Designing a nanobody against bee chemosensory protein 1

The target is chemosensory protein 1 from Anthophila.

Target sequence: MRHNYIVILILSLLTWTYAEELYSDKYDYVNIDEILANDRLRNQYYDCFIDAGSCLTPDSVFFKSHITEAFQTQCKKCTEIQKQNLDKLAEWFTTNEPEKWNHFVEIMIKKKDEGA

Starting nanobody, numbered sequentially along the chain: EVQLVESGGGVVQPGGSLRLSCAASGFKLFDSRMYWYRQAAGIERELIASISIFGRTEYVKSVKGRFTISRDNSENTMYLQMNSLRAEDTGLYYCAKARKYVGDIENVREEDMGYWGQGTLVTVSS

Backbone model:
């Protein structure tokens, strides 16, 4: 009995320590299709993400704080909505503005090398 | 130039398994959403599965639970693991890449594909 409780406790601790915590879903209501369709909004978010302009909204500050890690880890900690949104972002840019996409990728790789 | 080459097709008994490969060149798989289509004789090609840039997978109802799409970015190769094969799975299997932004996956049309492989034949017969 005492030995079985120790084994159960160890297994519980192992599963807890391996569980990954997802990013907050606080801004999952934000409609990325609206942002991508509006040139001004899209450019504001893009500039925020690459440090070429200020992050002007609470959601952009939140997204900025996670986008480098999300990109580098293939969205390992993303909610399903966040995974869909990052895919939509990437698909839009690779299709419509591939040079901006390449620049964004270069920045994400550079941040990894500098101390990610 | 974008090129796609499917392989791994063959003859298999009902209930059997096959693993298809799609080797890509001229672009990086992790920069593109990729698709699997199939075509039975006398029927239009049908979308059966997709994998997004960041690894999200979707399947049509007829293959969901039996087929698994995956990829190996270091080999620039996409895979389709097909289990529990049925006679109706017989057909020519293609990988594909879109030419334009599609948005929501439910709106994907065959005419949106700009790049196709030559196809690999899967025959399920007893």
């Amino acid at each position: 009995m005492r030995h079985n409780y120790i084994v159960i406790l160890i297994l519980s601790l192992l599963t807890w320590t391996y569980a990954e915590e997802l990013y907050s879903d606080k801004y999952d209501y934000v409609n990325i299709d609206e942002i991508l369709a509006n040139d001004r909004l899209r450019n504001q978010y893009y500039d925020c993400f690459i440090d070429a302009g200020s992050c002007l909204t609470p959601d952009s500050v939140f997204f900025k704080s996670h986008i480098t890690e999300a990109f580098q880890t293939q969205c390992k900690k993303c909610t399903e909505i966040q995974k869909q949104n990052l895919d939509k972002l990437a698909e839009w840019f690779t299709t419509n503005e591939p040079e901006k996409w390449n620049h964004f990728v270069e920045i994400m790789i550079k941040k990894k090398d500098e101390g990610a | 130039e974008v090129q796609l080459v499917e392989s791994g097709g063959g003859v298999v008994q009902p209930g059997g398994s096959l693993r298809l490969s799609c080797a890509a060149s001229g672009f990086k798989l992790f920069d593109s959403r990729m698709y699997w289509y199939r075509q039975a004789a006398g029927i239009e090609r049908e979308l059966i599965a997709s994998i997004s840039i960041f690894g999200r997978t979707e399947y049509v109802k007829s293959v969901k639970g039996r087929f698994t799409i995956s990829r190996d970015n270091s080999e620039n190769t996409m895979y389709l693991q097909m289990n529990s094969l049925r006679a109706e799975d017989t057909g020519l299997y293609y990988c594909a890449k879109a030419r334009k932004y599609v948005g929501d996956i439910e709106n994907v049309r065959e005419e949106d594909m700009g790049y196709w492989g030559q196809g690999t034949l899967v025959t399920v017969s007893s």

All structures and binding effects described here come from computation rather than experiment.

1. The first step pairs I53L with F54N in CDR2 and is predicted to be very harmful. In the starting design, I53 rests against target A90 and E91, while F54 lies against target F71, Q74, L86 and D87 and makes a backbone hydrogen bond to D87. The mutant cannot be placed reliably on the target. Trading an aromatic ring for a small amide plausibly removes hydrophobic packing, but this step cannot separate the two mutations. The starting design remains the parent, the best design so far and the basis for the next step.

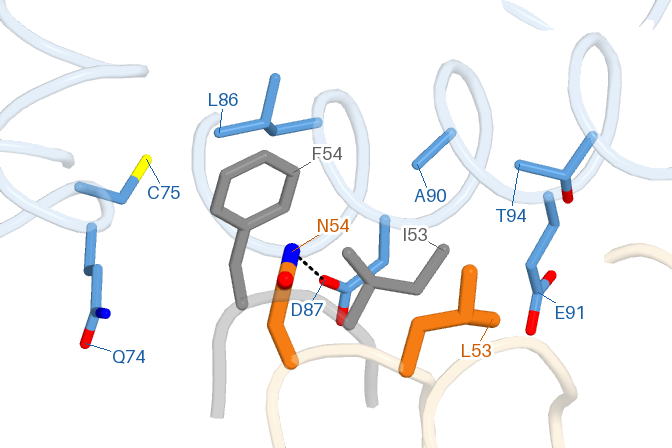
I53L and F54N near target Q74, L86, D87 and A90, with old side chains gray, new ones orange and target residues blue. Each close-up shows one of several predicted models, with close polar atoms joined by dashes; only those that persist from model to model count as bonds in the text.

2. R56H, also in CDR2, underperforms the parent in silico. The arginine forms a salt bridge with target D87 and leans on target Q84, whereas the histidine variant has no dependable pose. A shorter, mostly neutral side chain may be unable to replace those contacts in this version of the loop. R56 stays.

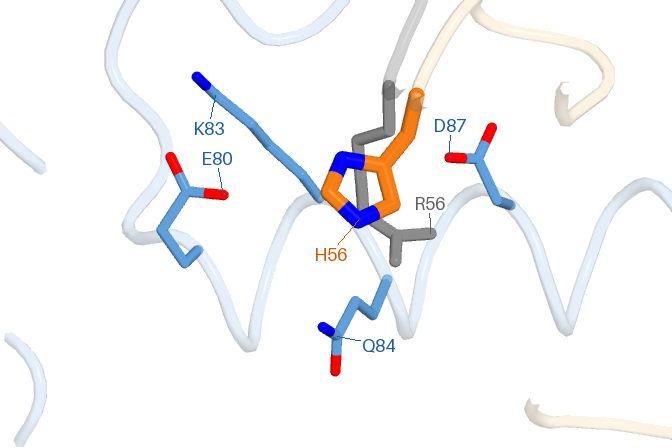
R56H beside target E80, K83, Q84 and D87.

3. The CDR3 mutation Y101P is predicted to be helpful and enters the parent. Tyrosine touches target E91, W92 and T95, while proline reaches only E91. Elsewhere, binder F54 exchanges target Q74 for C75, binder R33 stops packing against target E91, and binder D104 loses its salt bridge to target K88. These changes do not readily explain the gain, though proline may restrict the loop to a useful shape.

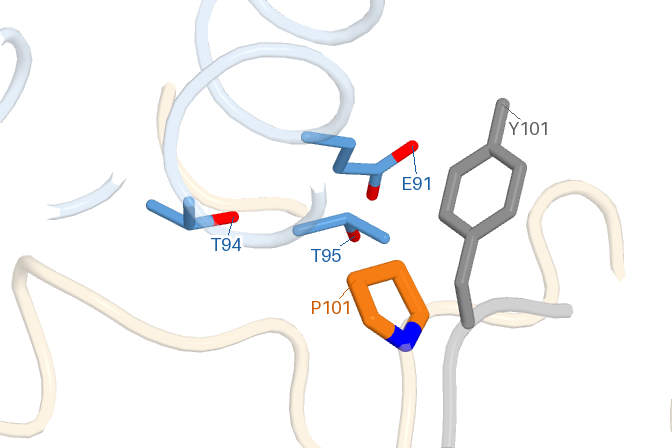
Y101P near target E91, T94 and T95, with the old binder laid onto the new pose.

4. R56S in CDR2 is inferior by the score and is discarded. Serine only grazes target E80, K83 and D87, giving up arginine's salt bridge to D87 and its packing against target Q84. It is probably too short to engage this helix.

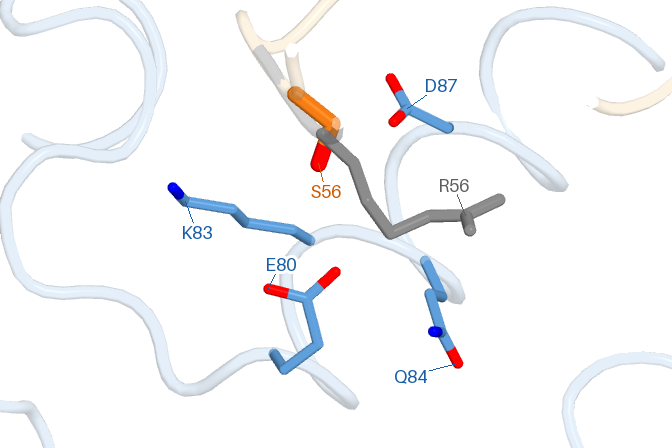
R56S with target E80, K83, Q84 and D87.

5. S32A in CDR1 is predicted to be harmless, with no clear benefit. Neither serine nor alanine makes a lasting contact with the target, so the hydroxyl appears to matter little to the interface. The parent keeps S32.

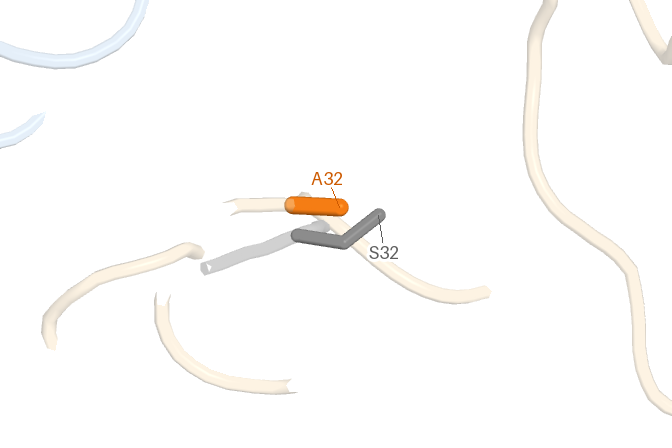
S32A, with no target residue close enough to be drawn.

6. Combining G55T in CDR2 with R99Y in CDR3 gives a design that outperforms the parent in silico, and both mutations are carried forward. G55 has no stable contact, but threonine forms a hydrogen bond to Q74 in a target loop. Position 99 has no steady partner before or after. The new bond is a plausible source of the gain, although neither mutation is tested alone.

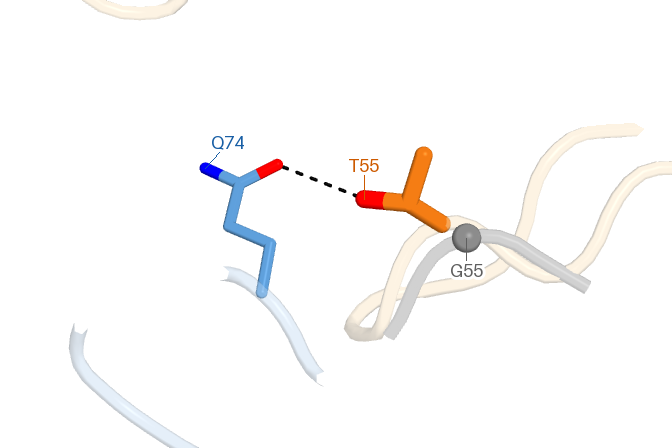
G55T beside target Q74.

7. A variant with L29I and F30L in CDR1 and E111S in CDR3 is superior by the score and becomes the parent. Only position 30 touches the target consistently: phenylalanine meets target F71 and V105, while leucine retains V105. A smaller hydrophobic side chain thus seems sufficient. The contacts do not explain the improvement, which belongs to the three mutations as a group.

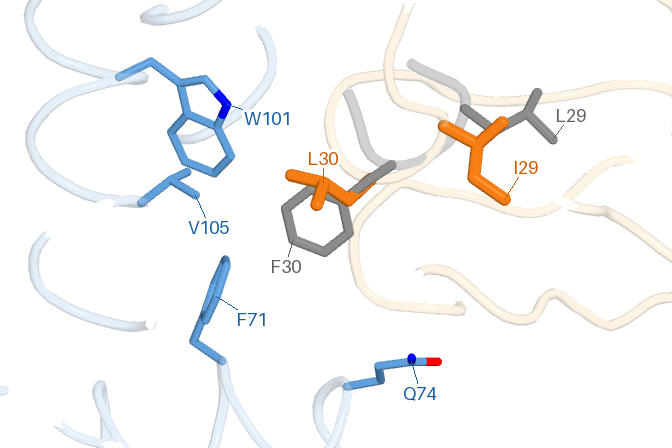
F30L and L29I near target F71, Q74, W101 and V105.

8. R56S, applied to this newer parent, underperforms in silico and is dropped. By now the arginine forms its salt bridge with target E80 and lies along target K83 and Q84. Serine again makes only glancing contact with target E80, K83 and D87. Although the acidic partner has changed, reach still appears to matter.

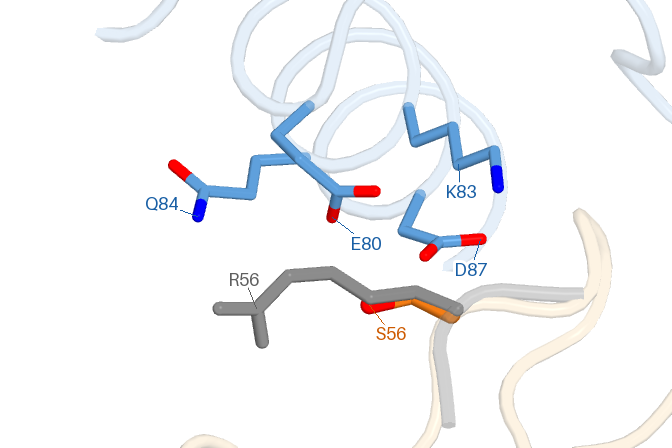
R56S alongside target E80, K83, Q84 and D87.

9. D31N in CDR1 is predicted to be harmful, so D31 stays. Aspartate and asparagine both form a hydrogen bond to target W101, leaving no lost contact to account for the result. The two are nearly the same size, and the charged carboxylate may simply be the better acceptor.

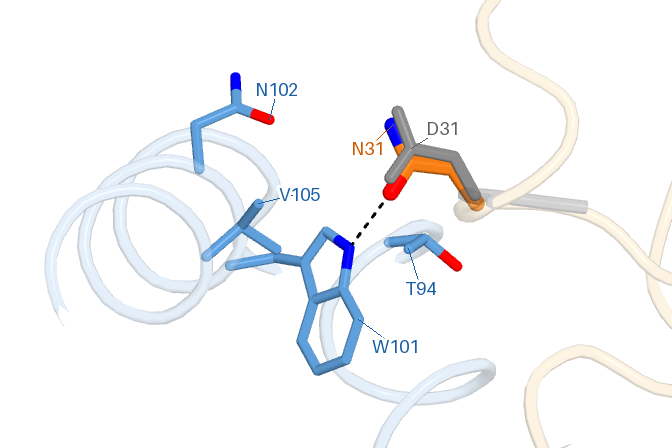
D31N near target T94, W101, N102 and V105.

10. Together, D31N and R56S are far inferior by the score, and the parent stands. N31 keeps the hydrogen bond to target W101. S56 merely brushes target E80 and D87, losing the E80 salt bridge and the packing against target K83 and Q84. Each mutation is unfavorable alone in this same parent, and their costs appear to accumulate.

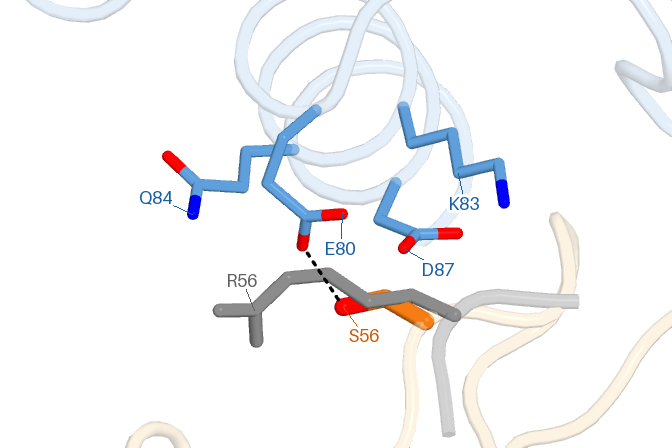
R56S in the double mutant, with target E80, K83, Q84 and D87.

11. F54P in CDR2 underperforms severely in silico and is rejected. The parent's phenylalanine nestles among target F71, C75, L86, D87, A90 and W101, with a backbone hydrogen bond to D87. With proline, no convincing bound arrangement emerges. Proline cannot fill the same space, lacks a backbone NH and constrains the loop, any of which could disrupt this largely hydrophobic site.

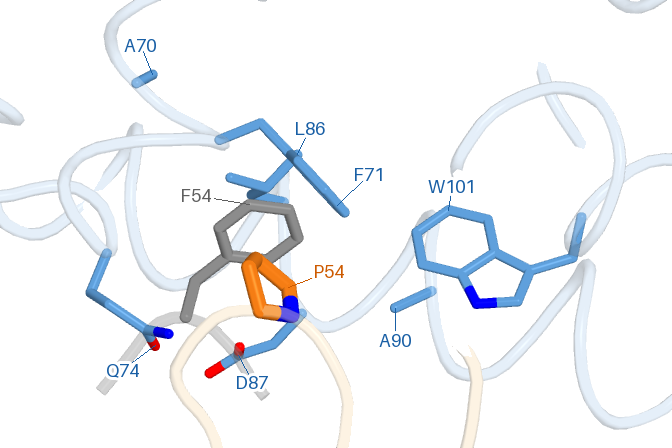
F54P among target F71, L86, D87, A90 and W101.

12. The neighboring CDR2 mutations T55V and R56H are predicted to be helpful, and both join the parent. T55 by now only skims target Q74 and K83, whereas valine, similar in shape but nonpolar, packs against Q74. Histidine replaces the salt bridge to target E80 with hydrogen bonds to E80 and Q84, and still packs against target Q84, though not K83. Binder framework residues R71 and N73 also gain backbone hydrogen bonds to target Q74. Since R56H alone is unfavorable in step 2, its value may depend on V55 or on the mutations adopted in between.

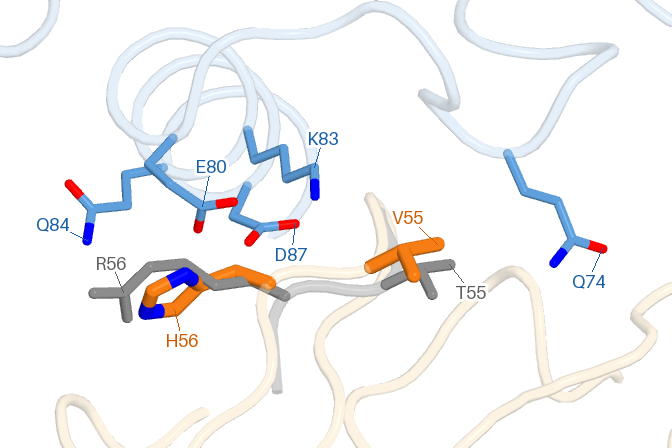
T55V and R56H with target Q74, E80, K83, Q84 and D87.

13. P101H in CDR3 is inferior by the score, and proline is retained. Histidine keeps the contact with target E91 and adds a hydrogen bond to target T94, but binder H56 loses its hydrogen bond and packing with target Q84. Proline has now fared better than both tyrosine and histidine, suggesting that compactness or loop shape matters more here than added contacts.

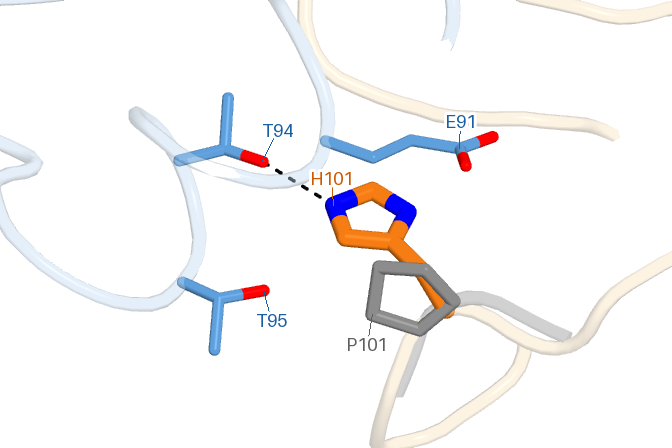
P101H beside target E91, T94 and T95.

14. Pairing R33G in CDR1 with S52R in CDR2 is predicted to be very harmful, and neither is kept. Glycine loses the salt bridge to target E91. R52 takes that bridge over and presses against target D87, but lacks serine's hydrogen bond to it. Binder I53 loses its backbone hydrogen bond to D87, and binder F54 parts from target A90 and W101. New packing of I53 against target E91 and T94, and of binder V55 against target C75, does not compensate. The pair seems to shift CDR2 from its preferred seat.

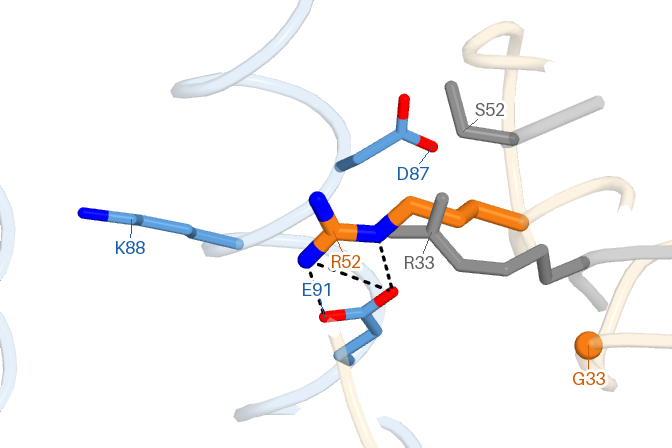
R33G and S52R near target D87, K88 and E91.

15. The combination of L30F and R33G in CDR1 with F54Q in CDR2 greatly underperforms in silico and is set aside. In the parent, L30 touches target V105, R33 pairs with target E91, and F54 occupies the site around target F71 and L86. The mutant's placement is too uncertain to assign contacts. Earlier parents tolerate F30, so the lost charge and the lost ring at 54 are likelier causes, though neither is isolated.

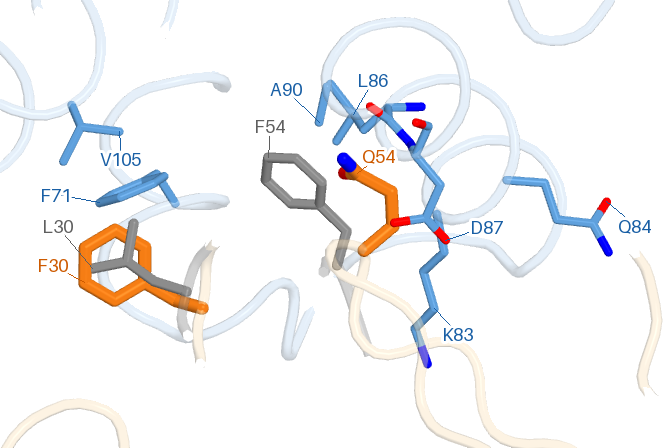
F54Q and L30F near target F71, L86, D87, A90 and V105, with the variant laid onto the earlier design's pose.

16. L30N in CDR1 is far inferior by the score, so leucine remains. L30 sits against target V105, while the asparagine variant finds no reliable pose. Both leucine and phenylalanine can make this contact, which suggests that the nonpolar surface is poorly matched by a polar amide.

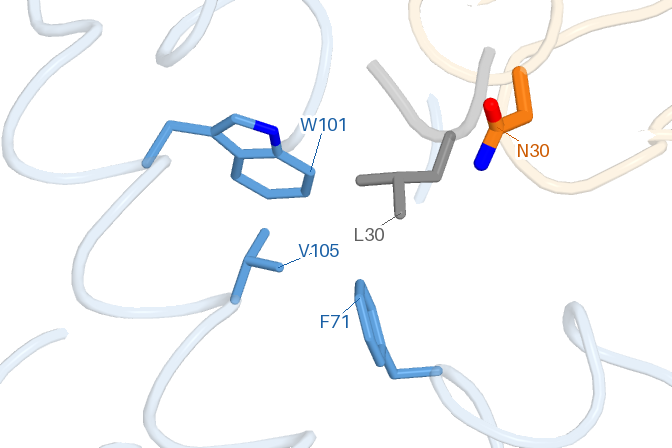
L30N with target F71, W101 and V105.

17. D31N in CDR1 with V55G in CDR2 is predicted to be strongly harmful and is not adopted. N31 preserves the hydrogen bond to target W101, but glycine scarcely reaches target Q74, where valine packs. Binder I53 and F54 lose their backbone hydrogen bonds to target D87, and F54 also stops packing there. Instead, binder R33 forms a salt bridge with D87, F54 meets target A70, and binder H56 meets target K83. D31N already carries a cost in step 9, and a flexible glycine may add to it by loosening CDR2.

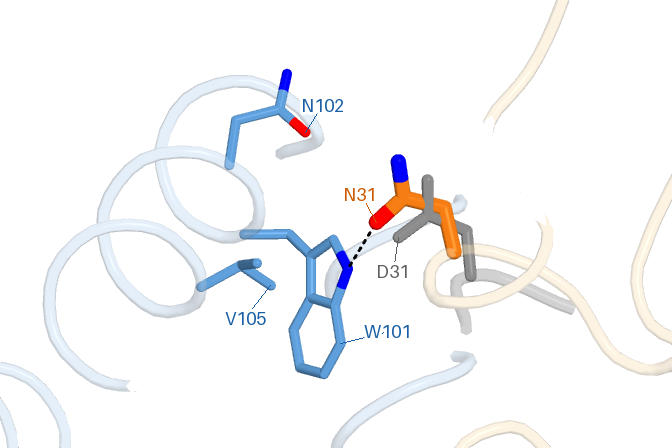
D31N beside target W101, N102 and V105.

The best design overall comes from step 12 and far outperforms the start in silico. It carries L29I, F30L, G55V, R56H, R99Y, Y101P and E111S, and its interface is predicted with confidence.

Final sequence: EVQLVESGGGVVQPGGSLRLSCAASGFKILDSRMYWYRQAAGIERELIASISIFVHTEYVKSVKGRFTISRDNSENTMYLQMNSLRAEDTGLYYCAKAYKPVGDIENVRESDMGYWGQGTLVTVSS

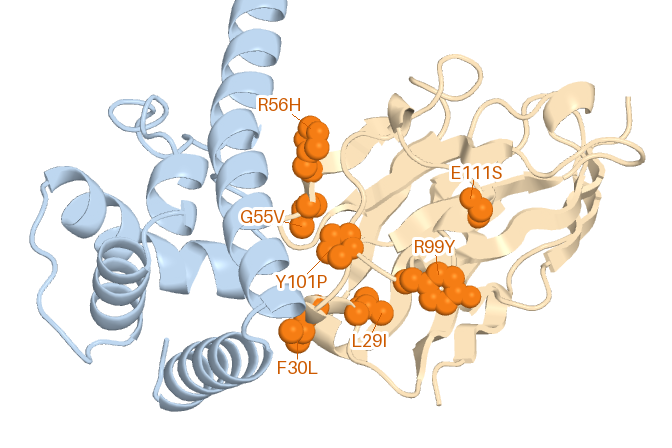
The final complex, with the target pale blue, the binder pale orange and side chains that differ from the start shown as orange spheres.

Against this target, the predictions favor an interface centered on CDR2. Binder F54 supplies a large hydrophobic ring against target F71, C75, L86, A90 and W101, supported by nonpolar I53. Target D87 is held by hydrogen bonds from the binder's small S52 and the backbone at 53 and 54. Binder V55 packs against target Q74, which framework R71 and N73 also engage. Position 56 favors a polar side chain long enough to reach target E80 and Q84: arginine, or histidine in the later design with V55.

Around this center, the predictions favor a hydrophobic residue at 30 for target V105, aspartate at 31 for target W101, arginine at 33 for target E91, and proline at 101. They disfavor replacing F54, placing asparagine at 30 or 31, shortening 56 to serine, and putting tyrosine or histidine at 101. Glycine at 33, a return to glycine at 55 and arginine at 52 also look unfavorable, although that evidence comes only from combined mutations.